# Fitting a nanobody to an acidic patch on a biotin carrier protein

How does a protein grip a surface crowded with negative charge? Carboxylates are comfortable in water, and a binder that covers them has to replace the interactions they lose. This site, spread over strands and loops, mixes aspartates and glutamates with a lysine and exposed aromatic rings.

The target is a bacterial biotin carboxyl carrier protein, a subunit of acetyl-CoA carboxylase: MGNLVSPLAGNVWKINVSVGDVVEMDDEVIILEALKMETPIYASDAGTVVKIAVKEGESVSEDQVLVVIE

The starting binder is a 125-residue nanobody with no reliably predicted pose on it: QVQLQESGGGLVQPGGSLRLSCAASGLTDNIRLAGWFRQAPGKEREFVAMIRWPTGIADYADSVKGRFTISRDNGKNTVYLQMDSLKPEDTAVYYCAAHRRVSRRYRNPDRYDSWGQGTQVTVSS

Folding the sequences together gives this model.
Amino acid sequence: MGNLVSPLAGNVWKINVSVGDVVEMDDEVIILEALKMETPIYASDAGTVVKIAVKEGESVSEDQVLVVIE
Amino acid sequence: QVQLQESGGGLVQPGGSLRLSCAASGLTDNIRLAGWFRQAPGKEREFVAMIRWPTGIADYADSVKGRFTISRDNGKNTVYLQMDSLKPEDTAVYYCAAHRRVSRRYRNPDRYDSWGQGTQVTVSS
């Protein structure tokens, strides 16, 4: 539970969840584009998406909060 | 809600082929992951193959790799399993499954929220 953060600098290519969605560990939450490669970002634990802190097309930095899951 | 219906099972000799179909109805636009699982008598349900949307990337259990092919029909909400070079060890009830999100735990049957009723495949001489 907690913040799902970006592991590297990149661009948000696709957000696969909405606020209110229940996710399970290892569900694909966001896909980043980094170094011309798609980088899937998976939920680390089960929970409910309470906030999406980024938008598709947005540039993000390493450790930037992407989604809050409680 | 997605409803799944398998067809195409039957009796076949070793070395033969079968093609299983899984027709999906209901909220099919939400499907992002589909798979085939099988269960032999007295055994746990085991992963056979999966395919994902939109890319069509597939994965297979080692025991069927090179012999089985999962595919999908883009406009008809149907998933197929082409089974070639069948062996007696492939005898099982085959189940189609679907899920609304891609997961890297796609080999785990607990990650699929919709299931078909199963179709029997029997390979015997």

All structures and binding effects here are computed estimates that experiments would need to confirm. Residues are numbered sequentially along each chain, not by an antibody scheme. Each round changes the running best nanobody in its binding loops, CDR1, CDR2 or CDR3.

## Round 1

Problem: How does changing serine 103 to histidine affect binding compared with the starting design?

Solution: The variant is predicted to bind more tightly and becomes the running best. A defined pose appears, in which CDR3's His103 hydrogen-bonds to the backbone of target Met25 and rests against target Asp26. Histidine's ring plausibly offers more reach and packing surface than serine's hydroxyl.

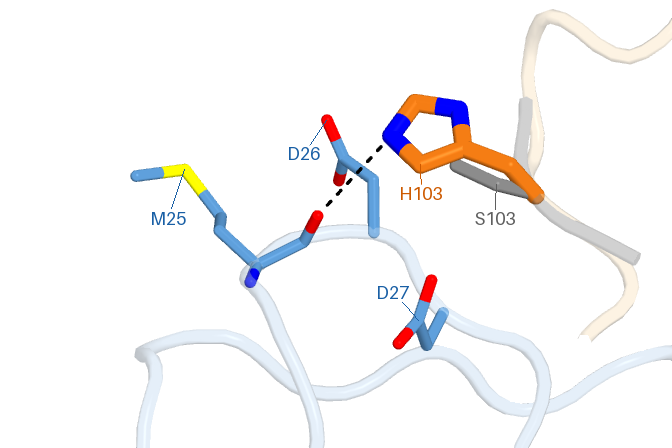
Serine 103 (gray) to histidine (orange), with target Met25, Asp26 and Asp27 in blue. In every panel, a dashed line is a polar contact in that particular model; the description keeps to bonds found in a majority of the models.

## Round 2

Problem: Would arginine 52 to tyrosine, valine 102 to alanine and arginine 104 to histidine tighten or loosen the grip?

Solution: Loosen it greatly, the prediction says, leaving no dependable pose. In the running best, CDR2's Arg52 forms a salt bridge with target Glu28. CDR3's Val102 and Arg104 pair backbone to backbone with target Glu28 and Asp26, respectively, and Arg104 also salt-bridges that aspartate. Removing positive charge beside these acids is probably costly.

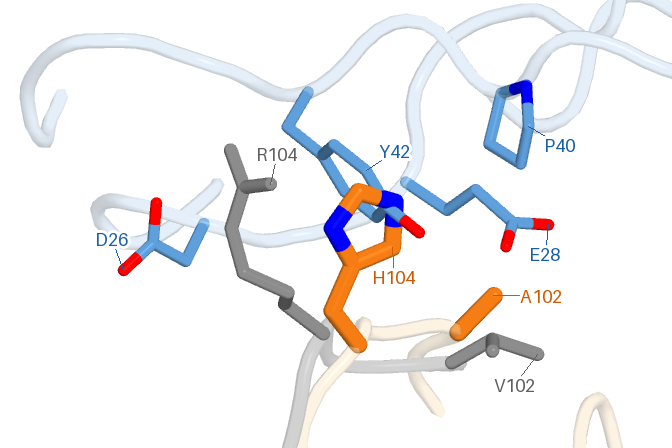
Valine 102 to alanine and arginine 104 to histidine, overlaid on the earlier pose near target Asp26, Glu28 and Tyr42.

## Round 3

Problem: Do proline 54 to phenylalanine, threonine 55 to isoleucine and arginine 104 to histidine push affinity up or down?

Solution: Predicted affinity goes far down, and the pose becomes uncertain. CDR2's Pro54 and Thr55 normally lie against target Lys14, while Arg104 touches target Asp26 and Tyr42. A shorter, mostly neutral histidine seems a poor substitute for arginine, though the bulkier CDR2 may contribute.

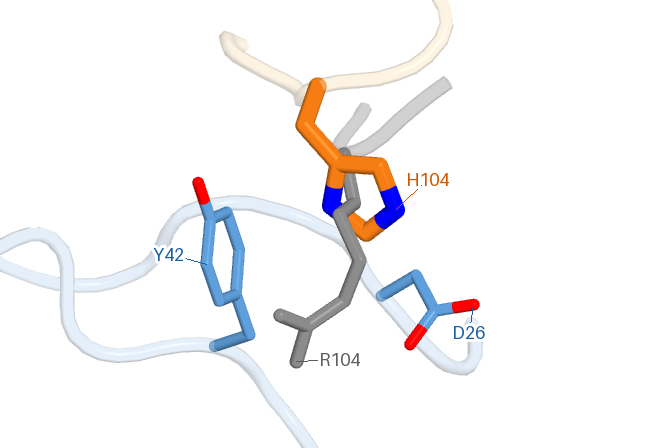
Arginine 104 to histidine, beside target Asp26 and Tyr42.

## Round 4

Problem: Do proline 54 to alanine, threonine 55 to serine and arginine 104 to serine raise, lower or preserve binding?

Solution: They sharply lower predicted binding, and no clear pose remains. Shrinking these side chains presumably sacrifices packing against target Lys14 and Tyr42, along with the salt bridge to target Asp26.

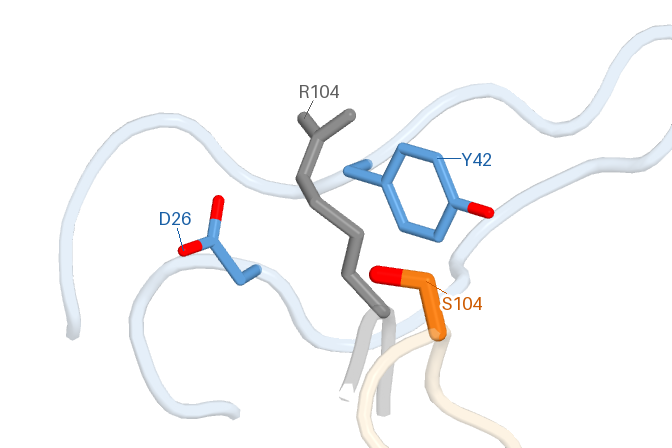
Arginine 104 to serine, overlaid on the earlier pose beside target Asp26 and Tyr42.

## Round 5

Problem: How is binding affected by arginine 52 to lysine, proline 54 to aspartate and histidine 103 to serine?

Solution: Predicted binding hardly moves, so the running best stays. Lys52 keeps the salt bridge to target Glu28, Asp54 only grazes target Lys14, and Ser103 hydrogen-bonds to the target backbone at Asp26 instead of Met25. Binder Arg101 gains contacts with target Val22, Val23 and Asp27, perhaps offsetting packing that CDR2 loses on target Trp13 and Lys14.

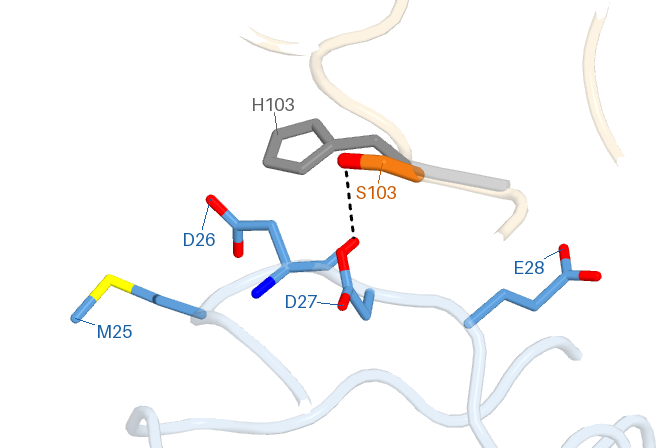
Histidine 103 to serine, along target Met25 through Glu28.

## Round 6

Problem: Is a variant with isoleucine 57 to arginine, valine 102 to asparagine and arginine 104 to isoleucine stronger than the running best?

Solution: No, it is predicted to be far weaker and cannot be placed reliably. CDR2's Ile57 ordinarily sits against target Trp13 and Glu38, and Val102 against target Glu28. Polar replacements may disturb that packing, while Ile104 has no charge to offer target Asp26.

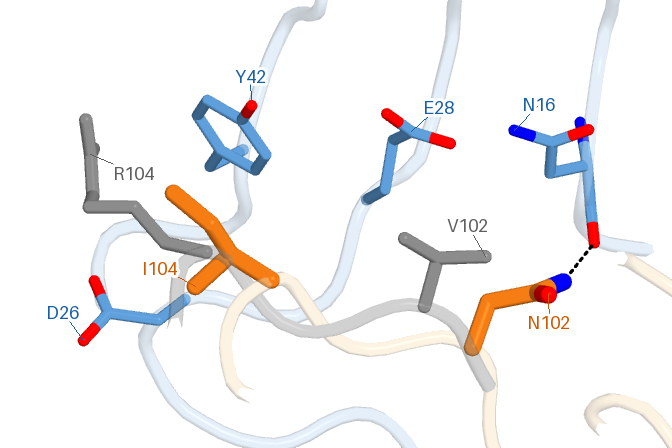
Arginine 104 to isoleucine and valine 102 to asparagine, near target Asp26, Glu28 and Tyr42.

## Round 7

Problem: With arginine 52 to tyrosine, arginine 104 to lysine and arginine 111 to serine, how does the nanobody compare with the running best?

Solution: It is modelled to bind much more weakly, without a settled pose. These arginines salt-bridge target Glu28, Asp26 and Glu24, respectively. Only Lys104 stays positive, so lost attraction is a likely cause.

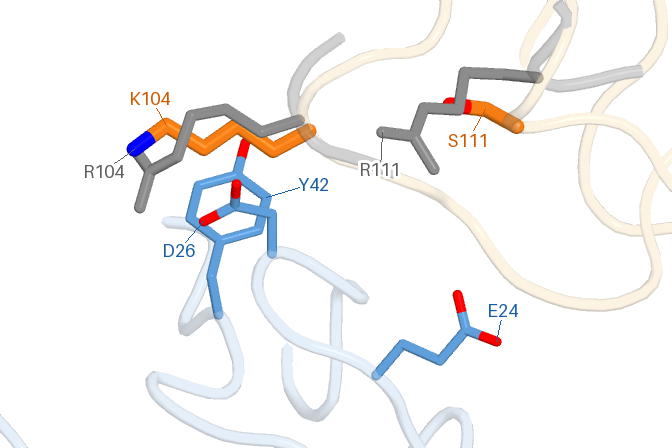
Arginine 104 to lysine and arginine 111 to serine, near target Glu24, Asp26 and Tyr42.

## Round 8

Problem: Would arginine 32 to leucine tighten or loosen the grip?

Solution: It is predicted to tighten it, and Leu32 joins His103 in the running best. In CDR1, Arg32 makes no lasting target contact, whereas leucine settles against target Asn16. Even on an acidic target, a side chain that fits can apparently be worth more than an unpaired positive charge. Binder Thr55 also gains contact with target Trp13.

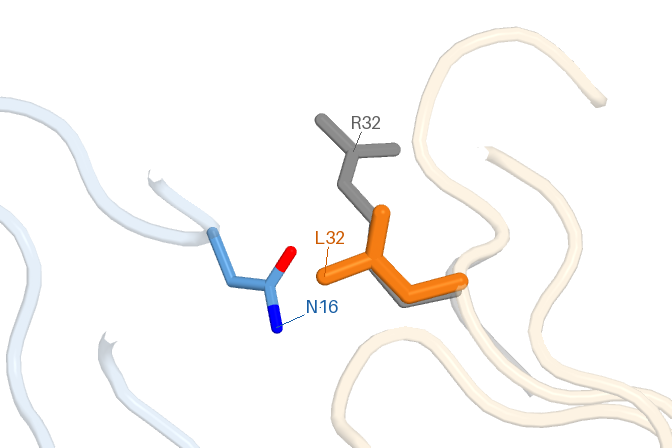
Arginine 32 to leucine, beside target Asn16.

## Round 9

Problem: Do threonine 55 to aspartate, arginine 101 to glutamate and arginine 104 to lysine move affinity up or down?

Solution: Computed affinity drops steeply, with no trustworthy pose. CDR3's Arg101 salt-bridges target Asp21 and leans on target Asp27, so glutamate there probably meets repulsion. Placing Asp55 beside target Trp13, or altering Arg104's hold on target Asp26, may add to the cost.

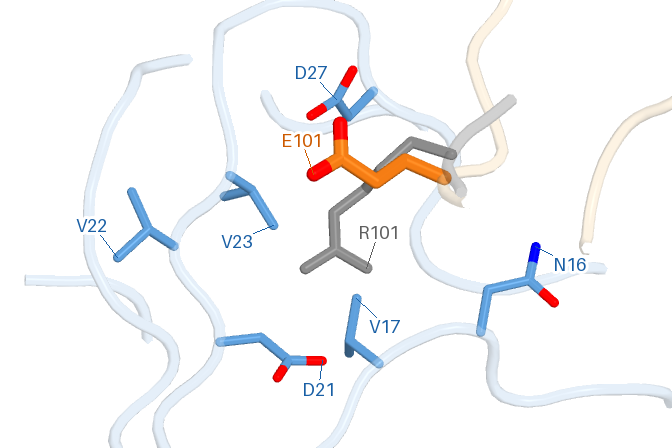
Arginine 101 to glutamate, overlaid on the earlier pose near target Asp21, Val22 and Asp27.

## Round 10

Problem: Does arginine 101 to isoleucine raise, lower or preserve binding?

Solution: It raises predicted binding and is carried forward. Ile101 lies against target Asp27 and Glu28, although binder Arg52 loses its packing on the latter. The neighbouring binder Arg100 takes over the salt bridge to target Asp21 and hydrogen-bonds to the backbone of target Val22. The loop seems to benefit from dividing packing and charge pairing between neighbours.

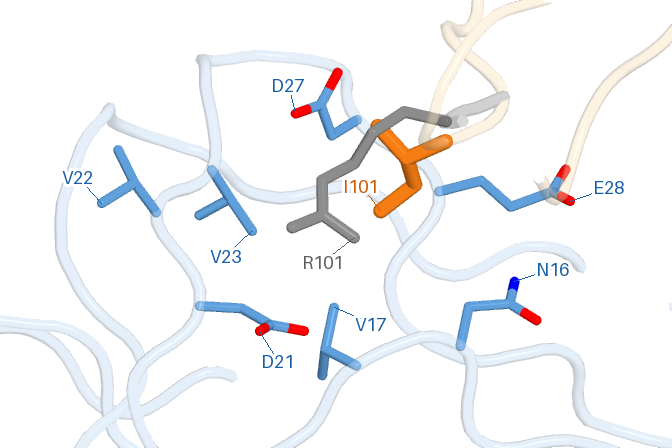
Arginine 101 to isoleucine, near target Asp21, Val22, Asp27 and Glu28.

## Round 11

Problem: How is binding affected by proline 54 to aspartate?

Solution: Very negatively in the prediction, which no longer finds a convincing pose. Pro54 touches target Lys14, so an acid might look like a natural fit. The contacts do not explain the loss.

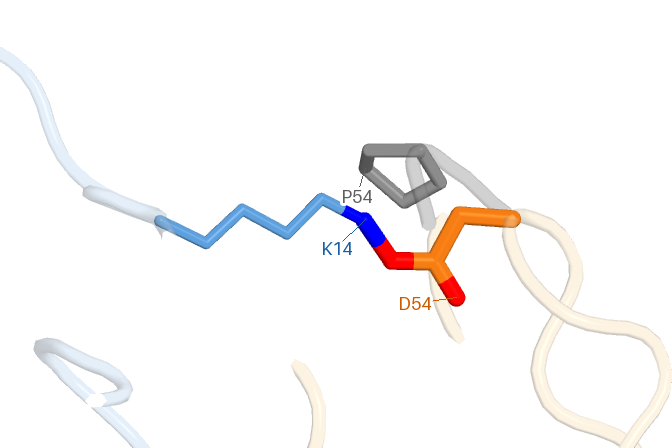
Proline 54 to aspartate, beside target Lys14.

## Round 12

Problem: Does threonine 55 to valine make a stronger binder than the running best?

Solution: No, a much weaker one is predicted. Thr55 by now only brushes target Trp13 and Lys14. Valine packs against that tryptophan, but binder Ile57 loses its own contact with it. This trade may be unfavorable, though it hardly explains so large a drop.

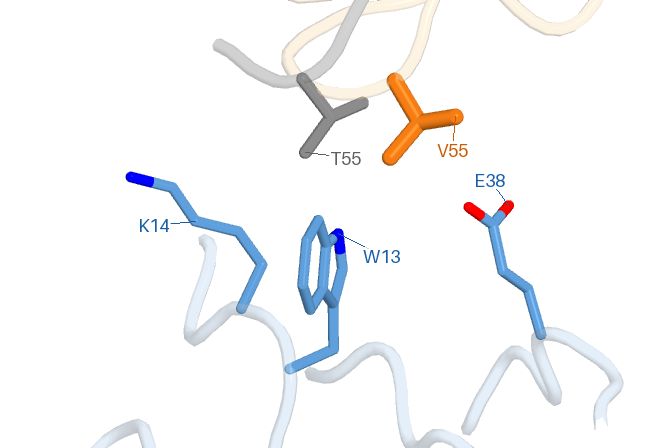
Threonine 55 to valine, near target Trp13, Lys14 and Glu38.

## Round 13

Problem: How does a variant with leucine 32 to arginine, arginine 52 to lysine and histidine 103 to serine compare with the running best?

Solution: It is expected to bind far more weakly, and its placement is unclear. It undoes two earlier gains, Leu32 against target Asn16 and His103 against target Met25 and Asp26. These reversals are likelier causes than Lys52, which retains the charge facing target Glu28.

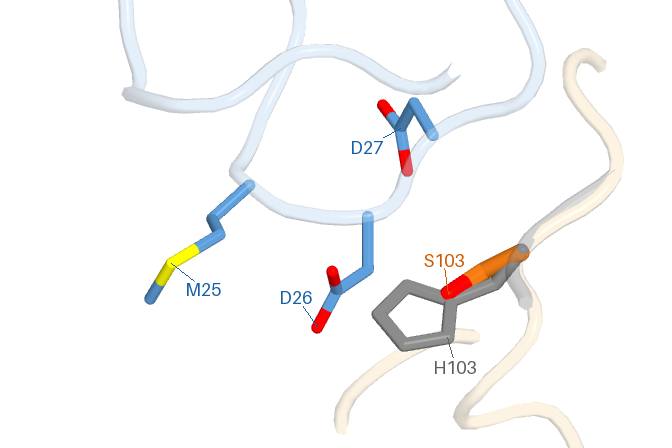
Histidine 103 to serine, beside target Met25, Asp26 and Asp27.

## Round 14

Problem: Would histidine 103 to serine alone tighten or loosen the grip?

Solution: The modelled grip loosens greatly, and the defined pose disappears. This suggests that histidine's hydrogen bond to target Met25 and packing on target Asp26 help anchor CDR3. Serine is tolerated in round 5, perhaps because that design still has Arg101 to make compensating contacts.

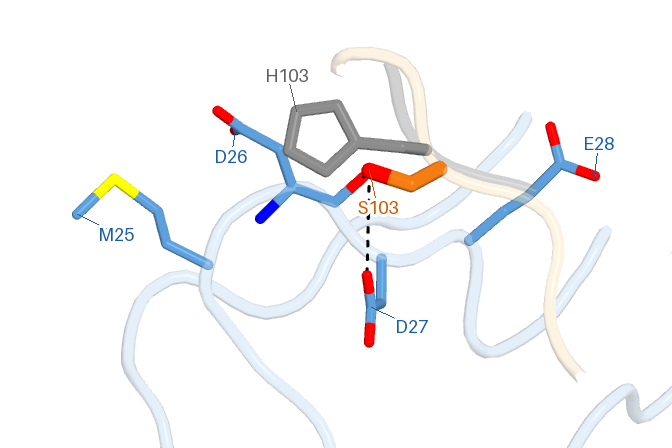
Histidine 103 to serine, with target Met25 through Glu28.

## Round 15

Problem: Do proline 54 to aspartate, threonine 55 to valine and arginine 111 to lysine push affinity up or down?

Solution: Up, by prediction, and all three enter the running best. Asp54 salt-bridges target Lys14, and Val55 packs against target Trp13 and Lys14. In CDR3, Lys111 gives up arginine's salt bridge to target Glu24.

Each CDR2 change fares badly alone. Together they may let the loop sit differently, but a contribution from Lys111 cannot be separated out.

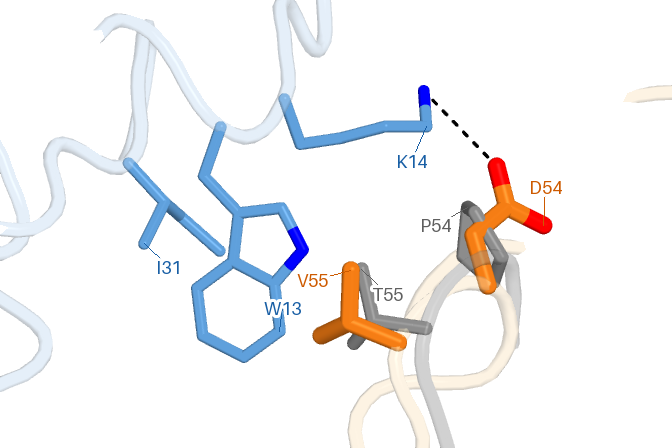
Threonine 55 to valine and proline 54 to aspartate, near target Trp13, Lys14 and Ile31.

## Round 16

Problem: Do arginine 52 to lysine, aspartate 54 to asparagine and asparagine 108 to leucine raise, lower or preserve binding?

Solution: They raise computed binding, and all are kept. Lys52 maintains the salt bridge and packing with target Glu28. Asn54 still touches target Lys14 but trades that salt bridge for a hydrogen bond to target Asn16, a natural role for an amide. CDR3 position 108 has no persistent target contact before or after. No single change can claim the gain.

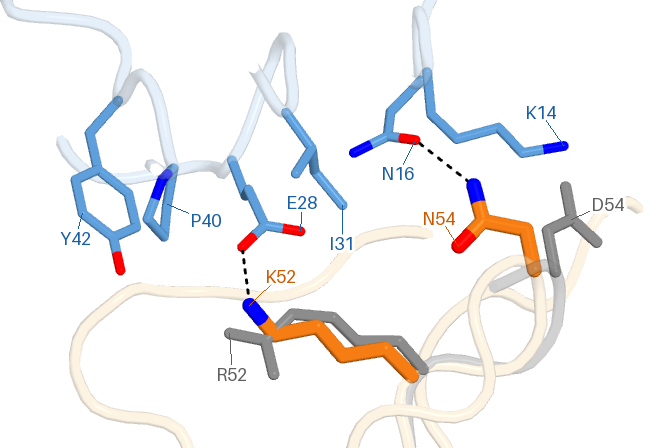
Arginine 52 to lysine and aspartate 54 to asparagine, near target Lys14, Asn16 and Glu28.

## Round 17

Problem: How is binding affected by valine 55 to isoleucine?

Solution: Predicted binding is about the same, so valine stays. Both side chains nestle against target Trp13, Lys14 and Ile31, and isoleucine's extra carbon finds no new partner.

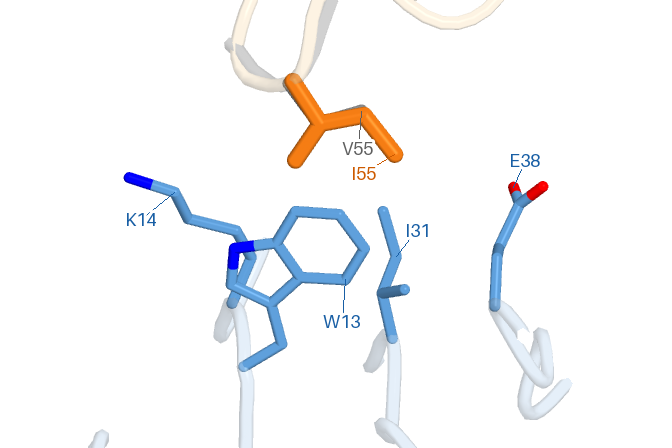
Valine 55 to isoleucine, near target Trp13, Lys14 and Ile31.

## What this target wants

The best design comes from round 16: QVQLQESGGGLVQPGGSLRLSCAASGLTDNILLAGWFRQAPGKEREFVAMIKWNVGIADYADSVKGRFTISRDNGKNTVYLQMDSLKPEDTAVYYCAAHRIVHRRYRLPDKYDSWGQGTQVTVSS

It differs from the start by Leu32, Lys52, Asn54, Val55, Ile101, His103, Leu108 and Lys111, and is predicted to bind far better, with a confidently modelled interface.

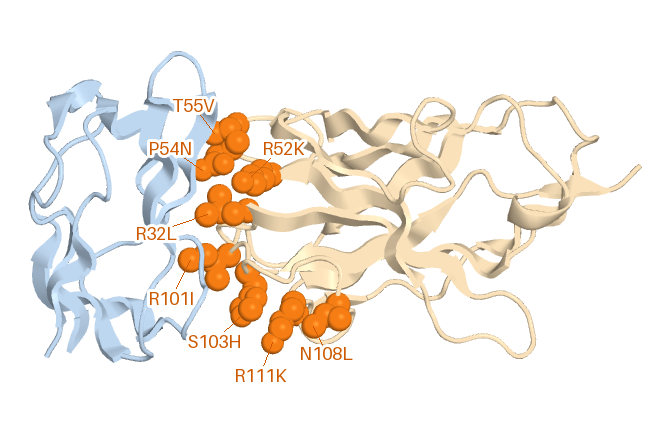
The final complex, with the target pale blue, the binder pale orange and side chains that differ from the start as orange spheres.

The predictions favor a CDR3 that follows the target's acidic loop. Binder Val102 and Arg104 pair with the target backbone at Glu28 and Asp26, while binder His103 hydrogen-bonds to it at Met25 and binder Ile101 supplies nonpolar packing. Positive charge is favored where it has a partner: Arg100 with target Asp21, Arg104 with target Asp26, and lysine or arginine at 52 with target Glu28.

Elsewhere, the models prefer aliphatic side chains: Leu32 against target Asn16, and Ile57 with valine or isoleucine at 55 around target Trp13. A small polar residue at binder position 54 suits target Lys14 and Asn16, but changes at 54 and 55 are favored only in combination with others.

The predictions argue against returning binder position 103 to serine or stripping charge from the acidic loop's partners. Every variant replacing Arg104 fares far worse, as does the one placing an acid at 101. Neither change is tested alone, but the cautious choice is to keep that arginine and avoid setting new acids against the target's own.